# Tuning a nanobody against a NifU domain protein

The target is the NIF system FeS cluster assembly NifU C-terminal domain-containing protein from Streptomycetaceae.

Target sequence: MTNKDISDEAVSQALAPLAQTLAADDYQLNCARSAPHHVLVTVTAGPAACADCLVPKELIERMALQRLRALGPSAPWAVEVRYPTDPAETITR

Starting nanobody, numbered sequentially along the chain: DVQLVESGGGLVQAGGSLRLSCAASGFTSNDYYPYWGRQAPGKGREWVSGIIINWGVTAYAKSVKGRFTISRDNAKNTLYLQMNNLKPEDTALYYCARSELGRRRGLYWGQGTQVTVSS

Here is the predicted structure of the unmutated complex.
């Protein structure tokens, strides 16, 4: 199995179980690639989401890496996690 | 009734080891997030380590990584924290907690077990 041409769909499918886990507490997971093996995981809160129910980012990162390493075991995966409670990059004016 | 009971705390010299236990009872969910926290005198609560049960994923606070190990015995419904190379700054009330994933917030805490590390 080569990991040269891992598709965006394959990455999304690999992270689907993580997305389902978060959806149970009304959180949404979106993923995007900033580089071939760099995945940005963005978690956003739904209207019924419980802030205290969201685990520390370290656990989300490790869950995502576990899935990606199963997809491409030799790839140098890196994951960045953004939470809804992160400081907003808001430009006032 | 749901219950979390910690045990295994005590007085230990620096460099020593302790193993904490947290027995859980009365819970019905199979998809949950158990973790250890601690509160030192005059400080707020600090997350120490946790497990995502269905994923087998663990993580640690930077201050304890490499010294503490979290584990679980499914048959006994018990969470453990093995603490090695203990330091005076590890002195705290250690408590276990449990959040039931996929349900309305159900955060439960034990009463805690005291760990005191002397020089």

All structures and binding effects here are computed predictions, not measurements.

## Round 1: p.Ile52Tyr and p.Val57Ile

In the binder's CDR2 loop, Ile52 rests on target Leu59 and Met63, and Val57 on target Arg62 and Met63. Do p.Ile52Tyr and p.Val57Ile make the binder less effective?

No, it is predicted to be about equally effective, and the starting design remains the incumbent. Tyr52 keeps the same partners, while Ile57 meets target Leu59 and Arg62. The pose shifts, and binder Tyr33 trades target Val55 and Leu59 for Thr21. The larger side chains seem to be accommodated without net benefit.

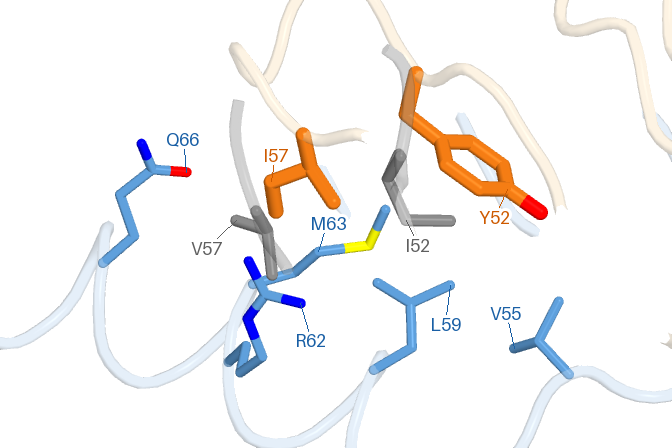
Swaps p.Ile52Tyr and p.Val57Ile near target Leu59, Arg62 and Met63, with old side chains gray, new ones orange and target residues blue. Throughout, dashed lines are the polar contacts of just the one model drawn; the text counts only contacts that most of the models share.

## Round 2: p.Trp55Tyr

Trp55 of CDR2 lies against target Pro17, Leu18, Met63 and Arg67, and its backbone hydrogen-bonds to target Gln66. In your opinion, does p.Trp55Tyr push affinity up or down?

Down, the prediction says, so the swap is dropped. No reliable pose emerges, but tyrosine's single ring may cover these helical residues less fully than tryptophan's fused pair.

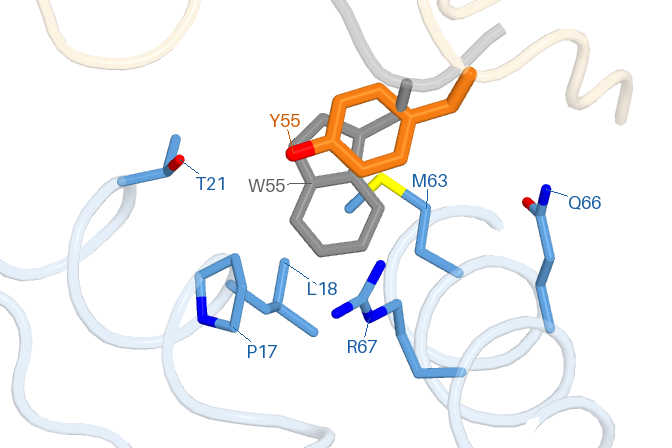
Swap p.Trp55Tyr among target Pro17, Leu18, Met63 and Arg67.

## Round 3: p.Trp55Met

The swap p.Trp55Met offers that same target patch a flexible, nonaromatic side chain. How does this variant bind compared with the incumbent?

It is predicted to bind far more weakly, and Trp55 stays. The variant cannot be placed with confidence. Together with the tyrosine result, this suggests that the site needs a broad, rigid ring system as well as hydrophobicity.

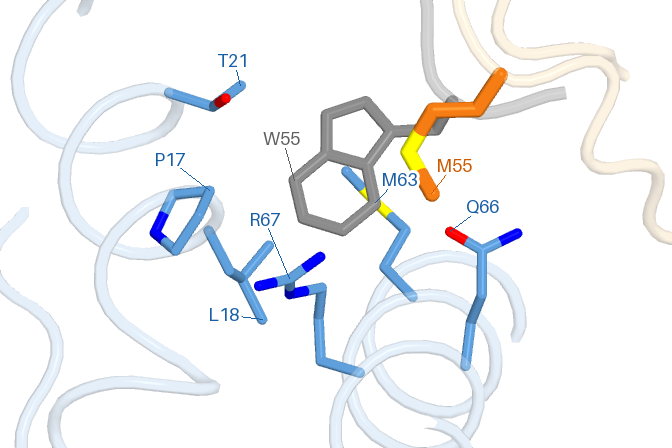
Swap p.Trp55Met laid onto the earlier pose, by target Pro17, Leu18 and Met63.

## Round 4: p.Gly50Lys, p.Thr58Asp and p.Arg105Tyr

In CDR2, Gly50 grazes target Leu59, and Thr58 grazes target Leu59 and Arg62. Arg105 of CDR3 brushes target Cys50, Asp52 and Cys53. After p.Gly50Lys, p.Thr58Asp and p.Arg105Tyr, how well does the nanobody bind?

Probably far less well than before, by the prediction, and the incumbent stands. There is no dependable pose to inspect. New charges near the hydrophobic target Leu59 could be costly, but no single swap can be blamed.

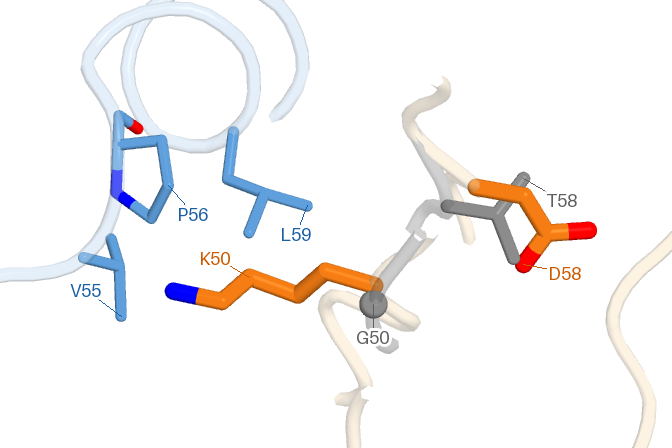
Swaps p.Gly50Lys and p.Thr58Asp laid onto the earlier pose, by target Val55, Pro56 and Leu59.

## Round 5: p.Gly102Asp and p.Arg105Ser

The backbone of CDR3's Gly102 hydrogen-bonds to target Asp25, while binder Arg105 skims the target loop around Asp52. Should you expect p.Gly102Asp and p.Arg105Ser to boost binding?

No, expect a steep decline, and neither swap is kept. The pose is uncertain, but adding a negative charge and removing a positive one near two target aspartates plausibly causes repulsion.

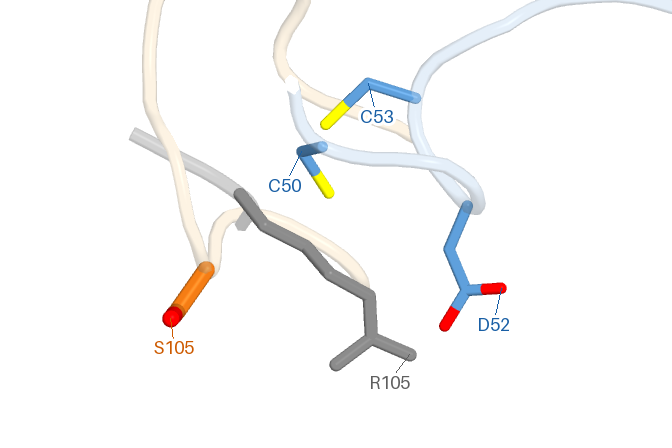
Swap p.Arg105Ser laid onto the earlier pose, by target Cys50, Asp52 and Cys53.

## Round 6: p.Tyr32Gly

Tyr32 in CDR1 makes no lasting contact with the target. Is p.Tyr32Gly likely to harm binding?

No, it is predicted to be highly beneficial, and the variant becomes the incumbent. Gly32 has no steady contact either, but binder Arg104 now leans on target Asp25 and hydrogen-bonds to it through the backbone. The effect seems indirect: removing the ring may let CDR3 settle against the target.

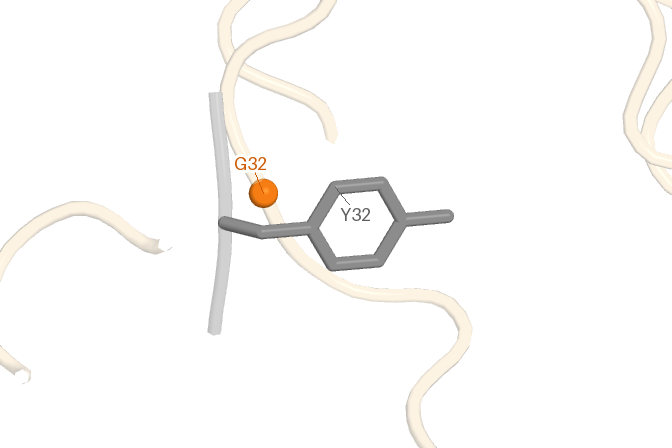
Swap p.Tyr32Gly, with no target residue close enough to draw.

## Round 7: p.Ile53Trp

Ile53 in CDR2 also lacks a steady partner on the target. Does p.Ile53Trp render the binder less effective?

Yes, far less effective in the prediction, so Ile53 stays. With no trustworthy pose, contacts do not explain the loss. The bulky ring might disturb the loop that presents binder Ile52 and Trp55.

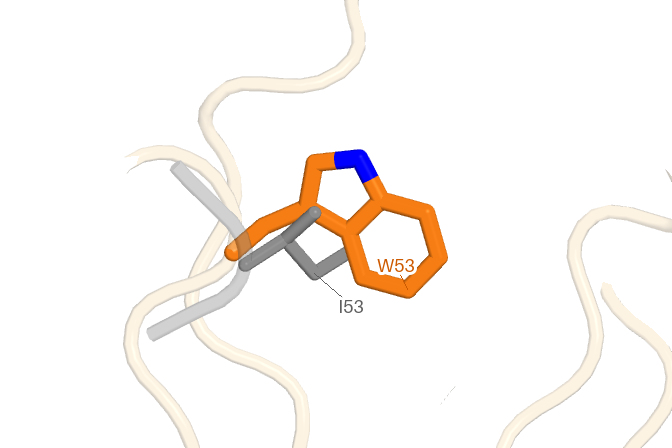
Swap p.Ile53Trp, with no target residue within drawing range.

## Round 8: p.Thr58Ser and p.Ser99Gly

In the incumbent, the backbone of Thr58 hydrogen-bonds to target Arg62, and Ser99 of CDR3 has no regular target contact. Would you say p.Thr58Ser and p.Ser99Gly push affinity up or down?

Up, as computed, and both swaps are carried forward. Ser58 keeps the backbone bond, and binder Leu101 gains contact with target Met63. Glycine may help CDR3 bend toward that helix, though the two swaps' effects cannot be separated.

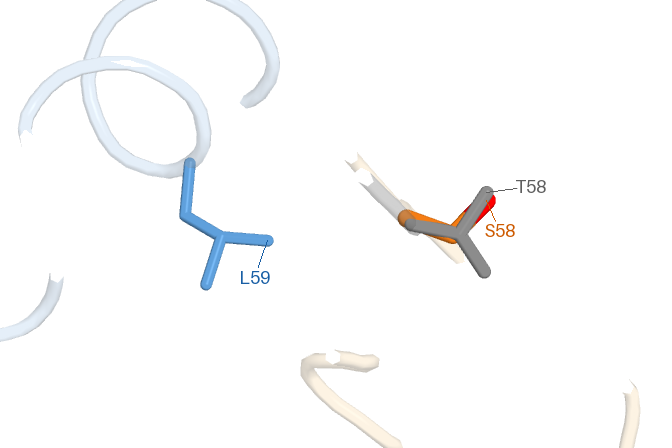
Swap p.Thr58Ser beside target Leu59.

## Round 9: p.Ala59Asp and p.Leu101Tyr

Ala59 of CDR2 sits against target Glu58 and Leu59, and Leu101 of CDR3 against target Thr21, Val55 and Met63. How does the variant with p.Ala59Asp and p.Leu101Tyr compare with the incumbent?

Its modelled binding is much weaker, and it is set aside. No clear pose is found. The aspartate may be repelled by target Glu58, the tyrosine may be too large for leucine's niche, or both.

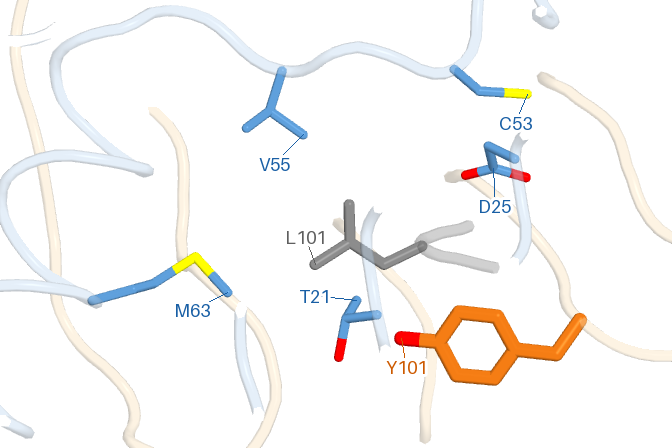
Swap p.Leu101Tyr laid onto the earlier pose, by target Thr21, Val55 and Met63.

## Round 10: p.Val57His, p.Ala59Asn and p.Arg103Val

Binder Val57 touches target Arg62, binder Ala59 touches target Glu58 and Leu59, and the backbone of CDR3's Arg103 hydrogen-bonds to target Asp25. After p.Val57His, p.Ala59Asn and p.Arg103Val, how well does the design bind?

Much less well, the prediction suggests, so the incumbent holds. The geometry is unresolved. Two small nonpolar residues become larger and polar, and a positive charge near target Asp25 disappears, any of which could hurt.

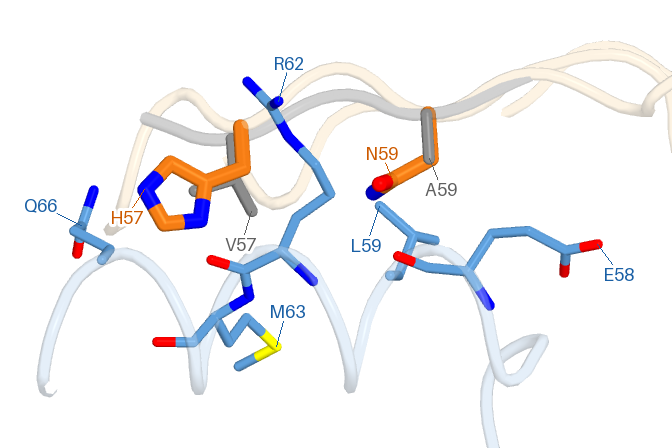
Swaps p.Val57His and p.Ala59Asn laid onto the earlier pose, by target Glu58, Leu59 and Arg62.

## Round 11: p.Leu101Gly

The swap p.Leu101Gly removes the binder side chain that meets target Thr21, Val55 and Met63. Should you expect it to boost binding?

No, expect a large decline, and the swap is not adopted here. The variant has no convincing pose. Losing leucine with nothing to replace it probably leaves a largely hydrophobic patch of the target uncovered.

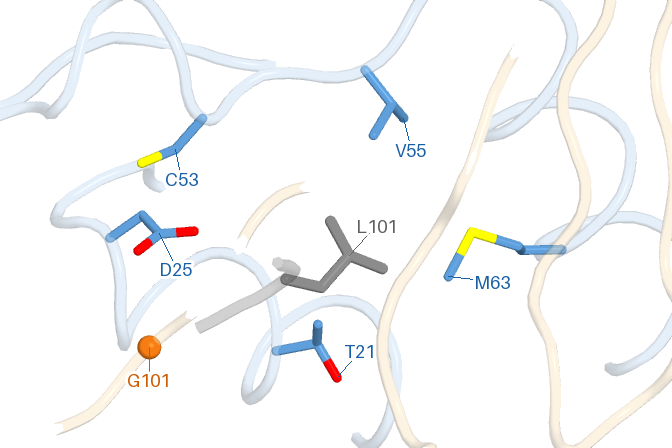
Swap p.Leu101Gly laid onto the earlier pose, by target Thr21, Val55 and Met63.

## Round 12: p.Leu101Gly, p.Gly102Leu and p.Leu107Ala

Within CDR3, Leu101 covers that same patch, the Gly102 backbone bonds to target Asp25, and Leu107 has no stable target contact. Is combining p.Leu101Gly, p.Gly102Leu and p.Leu107Ala likely to be harmful?

No, it is predicted to be beneficial, and all three swaps enter the incumbent. In a shifted pose, Gly101 has no steady contact, while Leu102 nestles against target Thr21, Leu22 and Met63 and forms a backbone-to-backbone hydrogen bond with target Val55. Binder Arg103 exchanges its backbone bond to target Asp25 for a salt bridge, and binder Arg104 hydrogen-bonds to the backbone of target Asp52.

The new leucine appears to take over the old one's job, which would explain why losing Leu101 is now tolerated. The share owed to p.Leu107Ala is unknown.

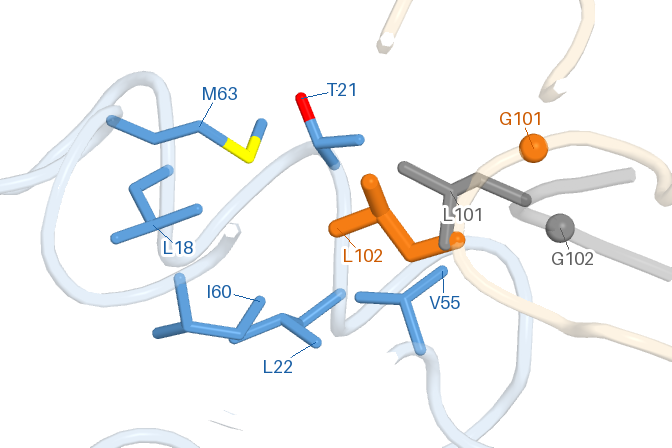
Swaps p.Leu101Gly and p.Gly102Leu, with the old binder laid onto the new pose, by target Thr21, Leu22, Val55 and Met63.

## Round 13: p.Tyr33Ile, p.Ile52Met and p.Arg105Ser

Tyr33 of CDR1 presses on target Val55 and Leu59, binder Ile52 meets target Leu59 and Met63, and binder Arg105 just reaches target Cys53. Do p.Tyr33Ile, p.Ile52Met and p.Arg105Ser make the binder less effective?

Yes, predicted binding falls sharply, and the swaps are discarded. Met52 and Ser105 keep their predecessors' partners, but Ile33 holds only target Leu59. Framework Trp47 loses target Glu58 and Leu59, although binder Lys65 gains a salt bridge to that glutamate. Losing the aromatic ring may loosen the packing, but the other swaps could contribute.

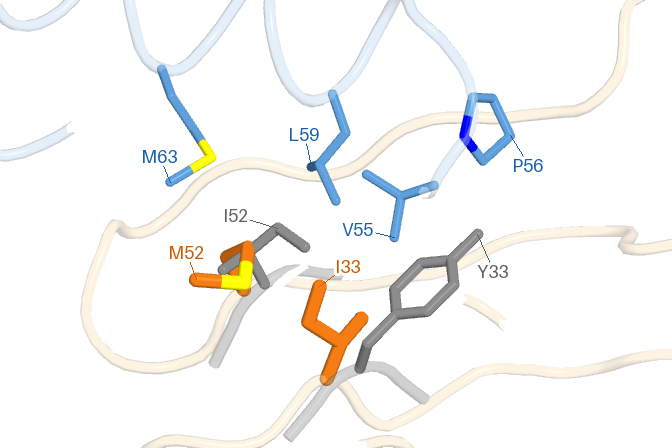
Swaps p.Tyr33Ile and p.Ile52Met near target Val55, Pro56, Leu59 and Met63.

## Round 14: p.Tyr33Phe, p.Asn54Gly and p.Gly106Leu

Binder Tyr33 lies on target Val55 and Leu59, whereas Asn54 in CDR2 and Gly106 in CDR3 have no steady partners. Which way do you think p.Tyr33Phe, p.Asn54Gly and p.Gly106Leu push affinity?

Down, according to the prediction, leaving the incumbent in place. Phe33 keeps both contacts and adds target Pro56, the other two positions stay unengaged, and binder Arg104 loses its bond to target Asp52. These contacts do not clearly explain the decline, which might reflect the missing hydroxyl or altered loop flexibility.

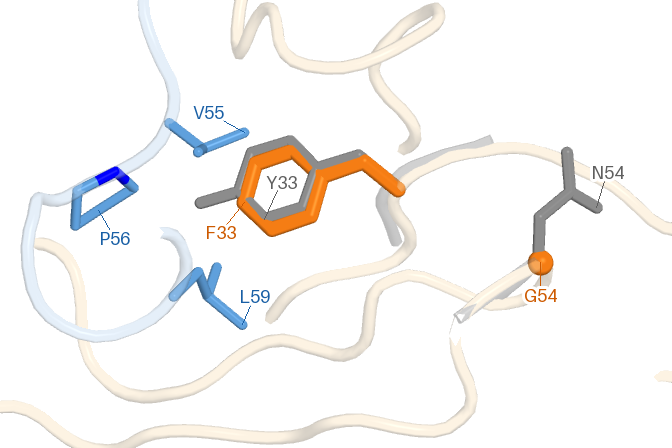
Swaps p.Tyr33Phe and p.Asn54Gly with target Val55, Pro56 and Leu59.

## Round 15: p.Arg104Gly

Arg104 of CDR3 hydrogen-bonds to the backbone of target Asp52, and its own backbone pairs with that of target Cys53. How does the p.Arg104Gly variant bind relative to the incumbent?

It is predicted to bind about as the incumbent does, so Arg104 stays. Gly104 loses the first bond but keeps the second, suggesting that the main chain matters more here than the side chain.

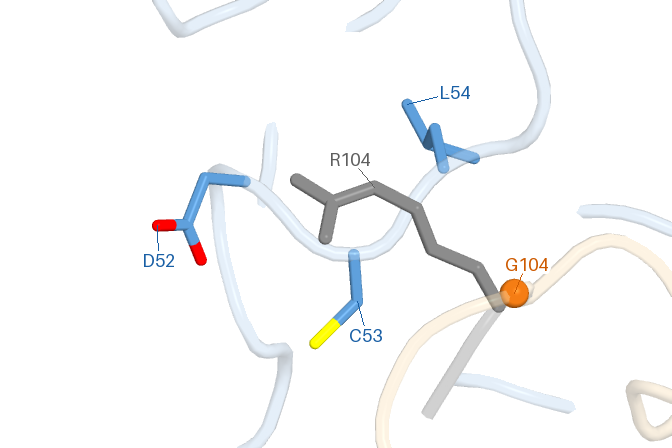
Swap p.Arg104Gly beside target Asp52, Cys53 and Leu54.

## Round 16: p.Asn54Ala

Binder Asn54 neighbors Trp55 but has no consistent target contact. After p.Asn54Ala, how well does the nanobody bind?

Probably about as well as before, as modelled, and the incumbent is unchanged. Ala54 is likewise unengaged, so the amide seems to add little.

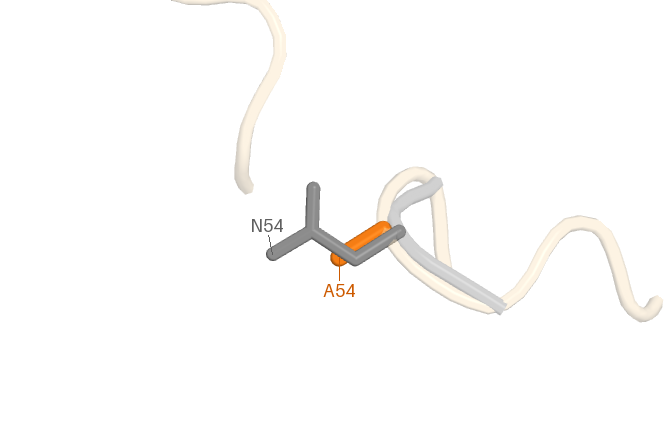
Swap p.Asn54Ala, with no target residue near enough to show.

## Round 17: p.Tyr33Leu and p.Arg104Asn

Binder Tyr33 covers target Val55 and Leu59, while binder Arg104 bonds to target Asp52 and Cys53. Should you expect a boost from p.Tyr33Leu and p.Arg104Asn?

No, expect much weaker binding, and both are dropped. Leu33 keeps tyrosine's partners, and Asn104 retains the bond to target Cys53 and touches target Val55, but binder Trp47 loses target Glu58. Since position 104 tolerates glycine, suspicion falls on the loss of the flat ring at 33, though that swap is not tested alone.

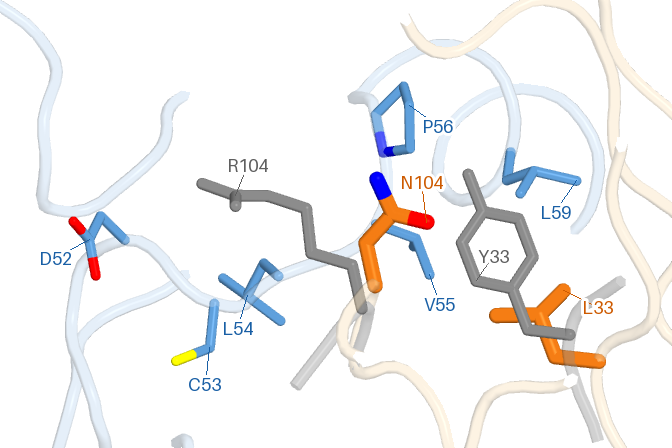
Swaps p.Tyr33Leu and p.Arg104Asn near target Asp52, Cys53, Val55 and Leu59.

## Round 18: p.Leu102Tyr and p.Arg104Lys

Binder Leu102 fits against target Thr21, Leu22 and Met63 and bonds to the backbone of target Val55, while binder Arg104 holds target Asp52 and Cys53. Are p.Leu102Tyr and p.Arg104Lys likely to harm binding?

Yes, they are predicted to be harmful and are not kept. Tyr102 retains only target Thr21, Lys104 merely brushes the target loop, and binder Arg103 packs less against target Asp25. Tyrosine may fit the hydrophobic niche poorly and pull CDR3 from its backbone bonds, although lysine may share the blame.

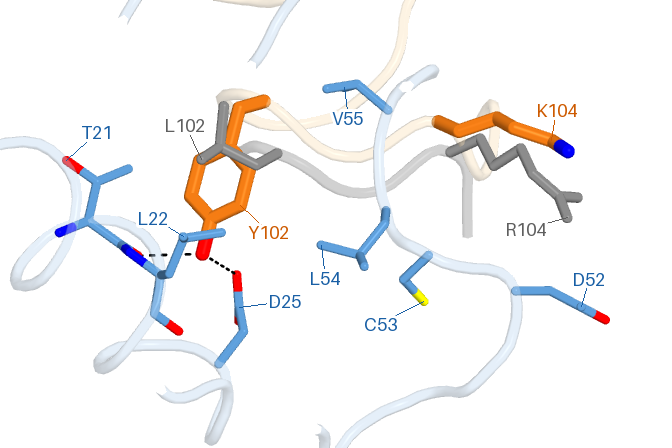
Swaps p.Leu102Tyr and p.Arg104Lys near target Thr21, Leu22, Asp25 and Cys53.

## Round 19: p.Ala59Phe

Binder Ala59 tucks against target Glu58 and Leu59. Does p.Ala59Phe render the binder less effective?

Yes, it is predicted to be far less effective, and alanine stays. No pose is assigned with confidence. Every larger residue tried here belongs to a much poorer variant, and this lone swap suggests there is little room beside the target helix.

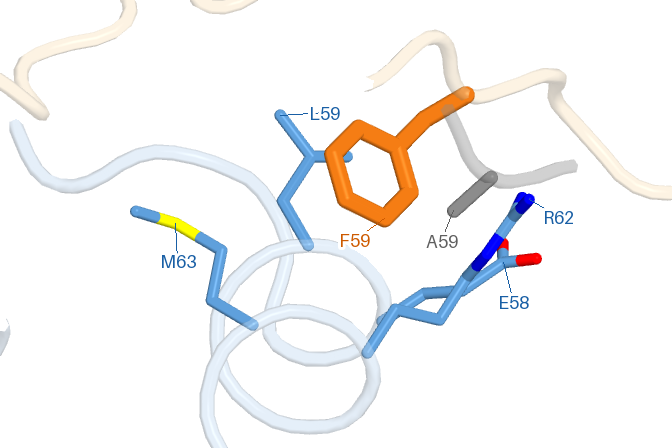
Swap p.Ala59Phe by target Glu58, Leu59, Arg62 and Met63.

## The resulting design

The best design comes from round 12 and carries p.Tyr32Gly, p.Thr58Ser, p.Ser99Gly, p.Leu101Gly, p.Gly102Leu and p.Leu107Ala. It is predicted to bind far better than the start, with a confidently modelled interface.

Final sequence: DVQLVESGGGLVQAGGSLRLSCAASGFTSNDGYPYWGRQAPGKGREWVSGIIINWGVSAYAKSVKGRFTISRDNAKNTLYLQMNNLKPEDTALYYCARGEGLRRRGAYWGQGTQVTVSS

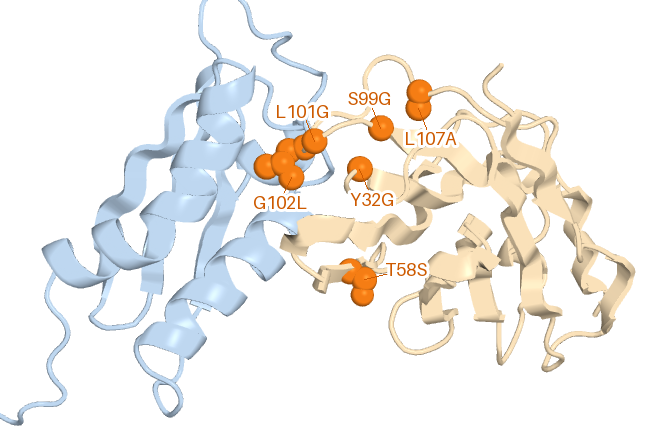
The whole final complex, with the target pale blue, the binder pale orange and side chains that differ from the start as orange spheres.

## What this target wants from a binder

The predictions favor well-fitted nonpolar cover around target Leu59 and Met63. Binder position 55 prefers tryptophan, spanning target Pro17, Leu18, Met63 and Arg67. Binder Trp47, Ile52 and Val57 extend that cover, with some latitude at the last two. Position 59 does best as a small alanine, and position 33 as tyrosine, though the evidence for the latter comes from combined swaps.

In CDR3, they favor a leucine facing target Thr21 and Met63, at position 102 in the best design. Binder Arg103 supplies a positive charge for target Asp25, and the backbones at 102 and 104 pair with target Val55 and Cys53. Glycine at 32, and possibly at 99, seems to help indirectly.

The predictions argue against shrinking binder Trp55, adding bulk at 53 or 59, and removing the contacting CDR3 leucine without a replacement. Less certainly, they disfavor replacing that leucine with tyrosine, losing the ring at 33, and placing acidic side chains near target Asp25 or Glu58.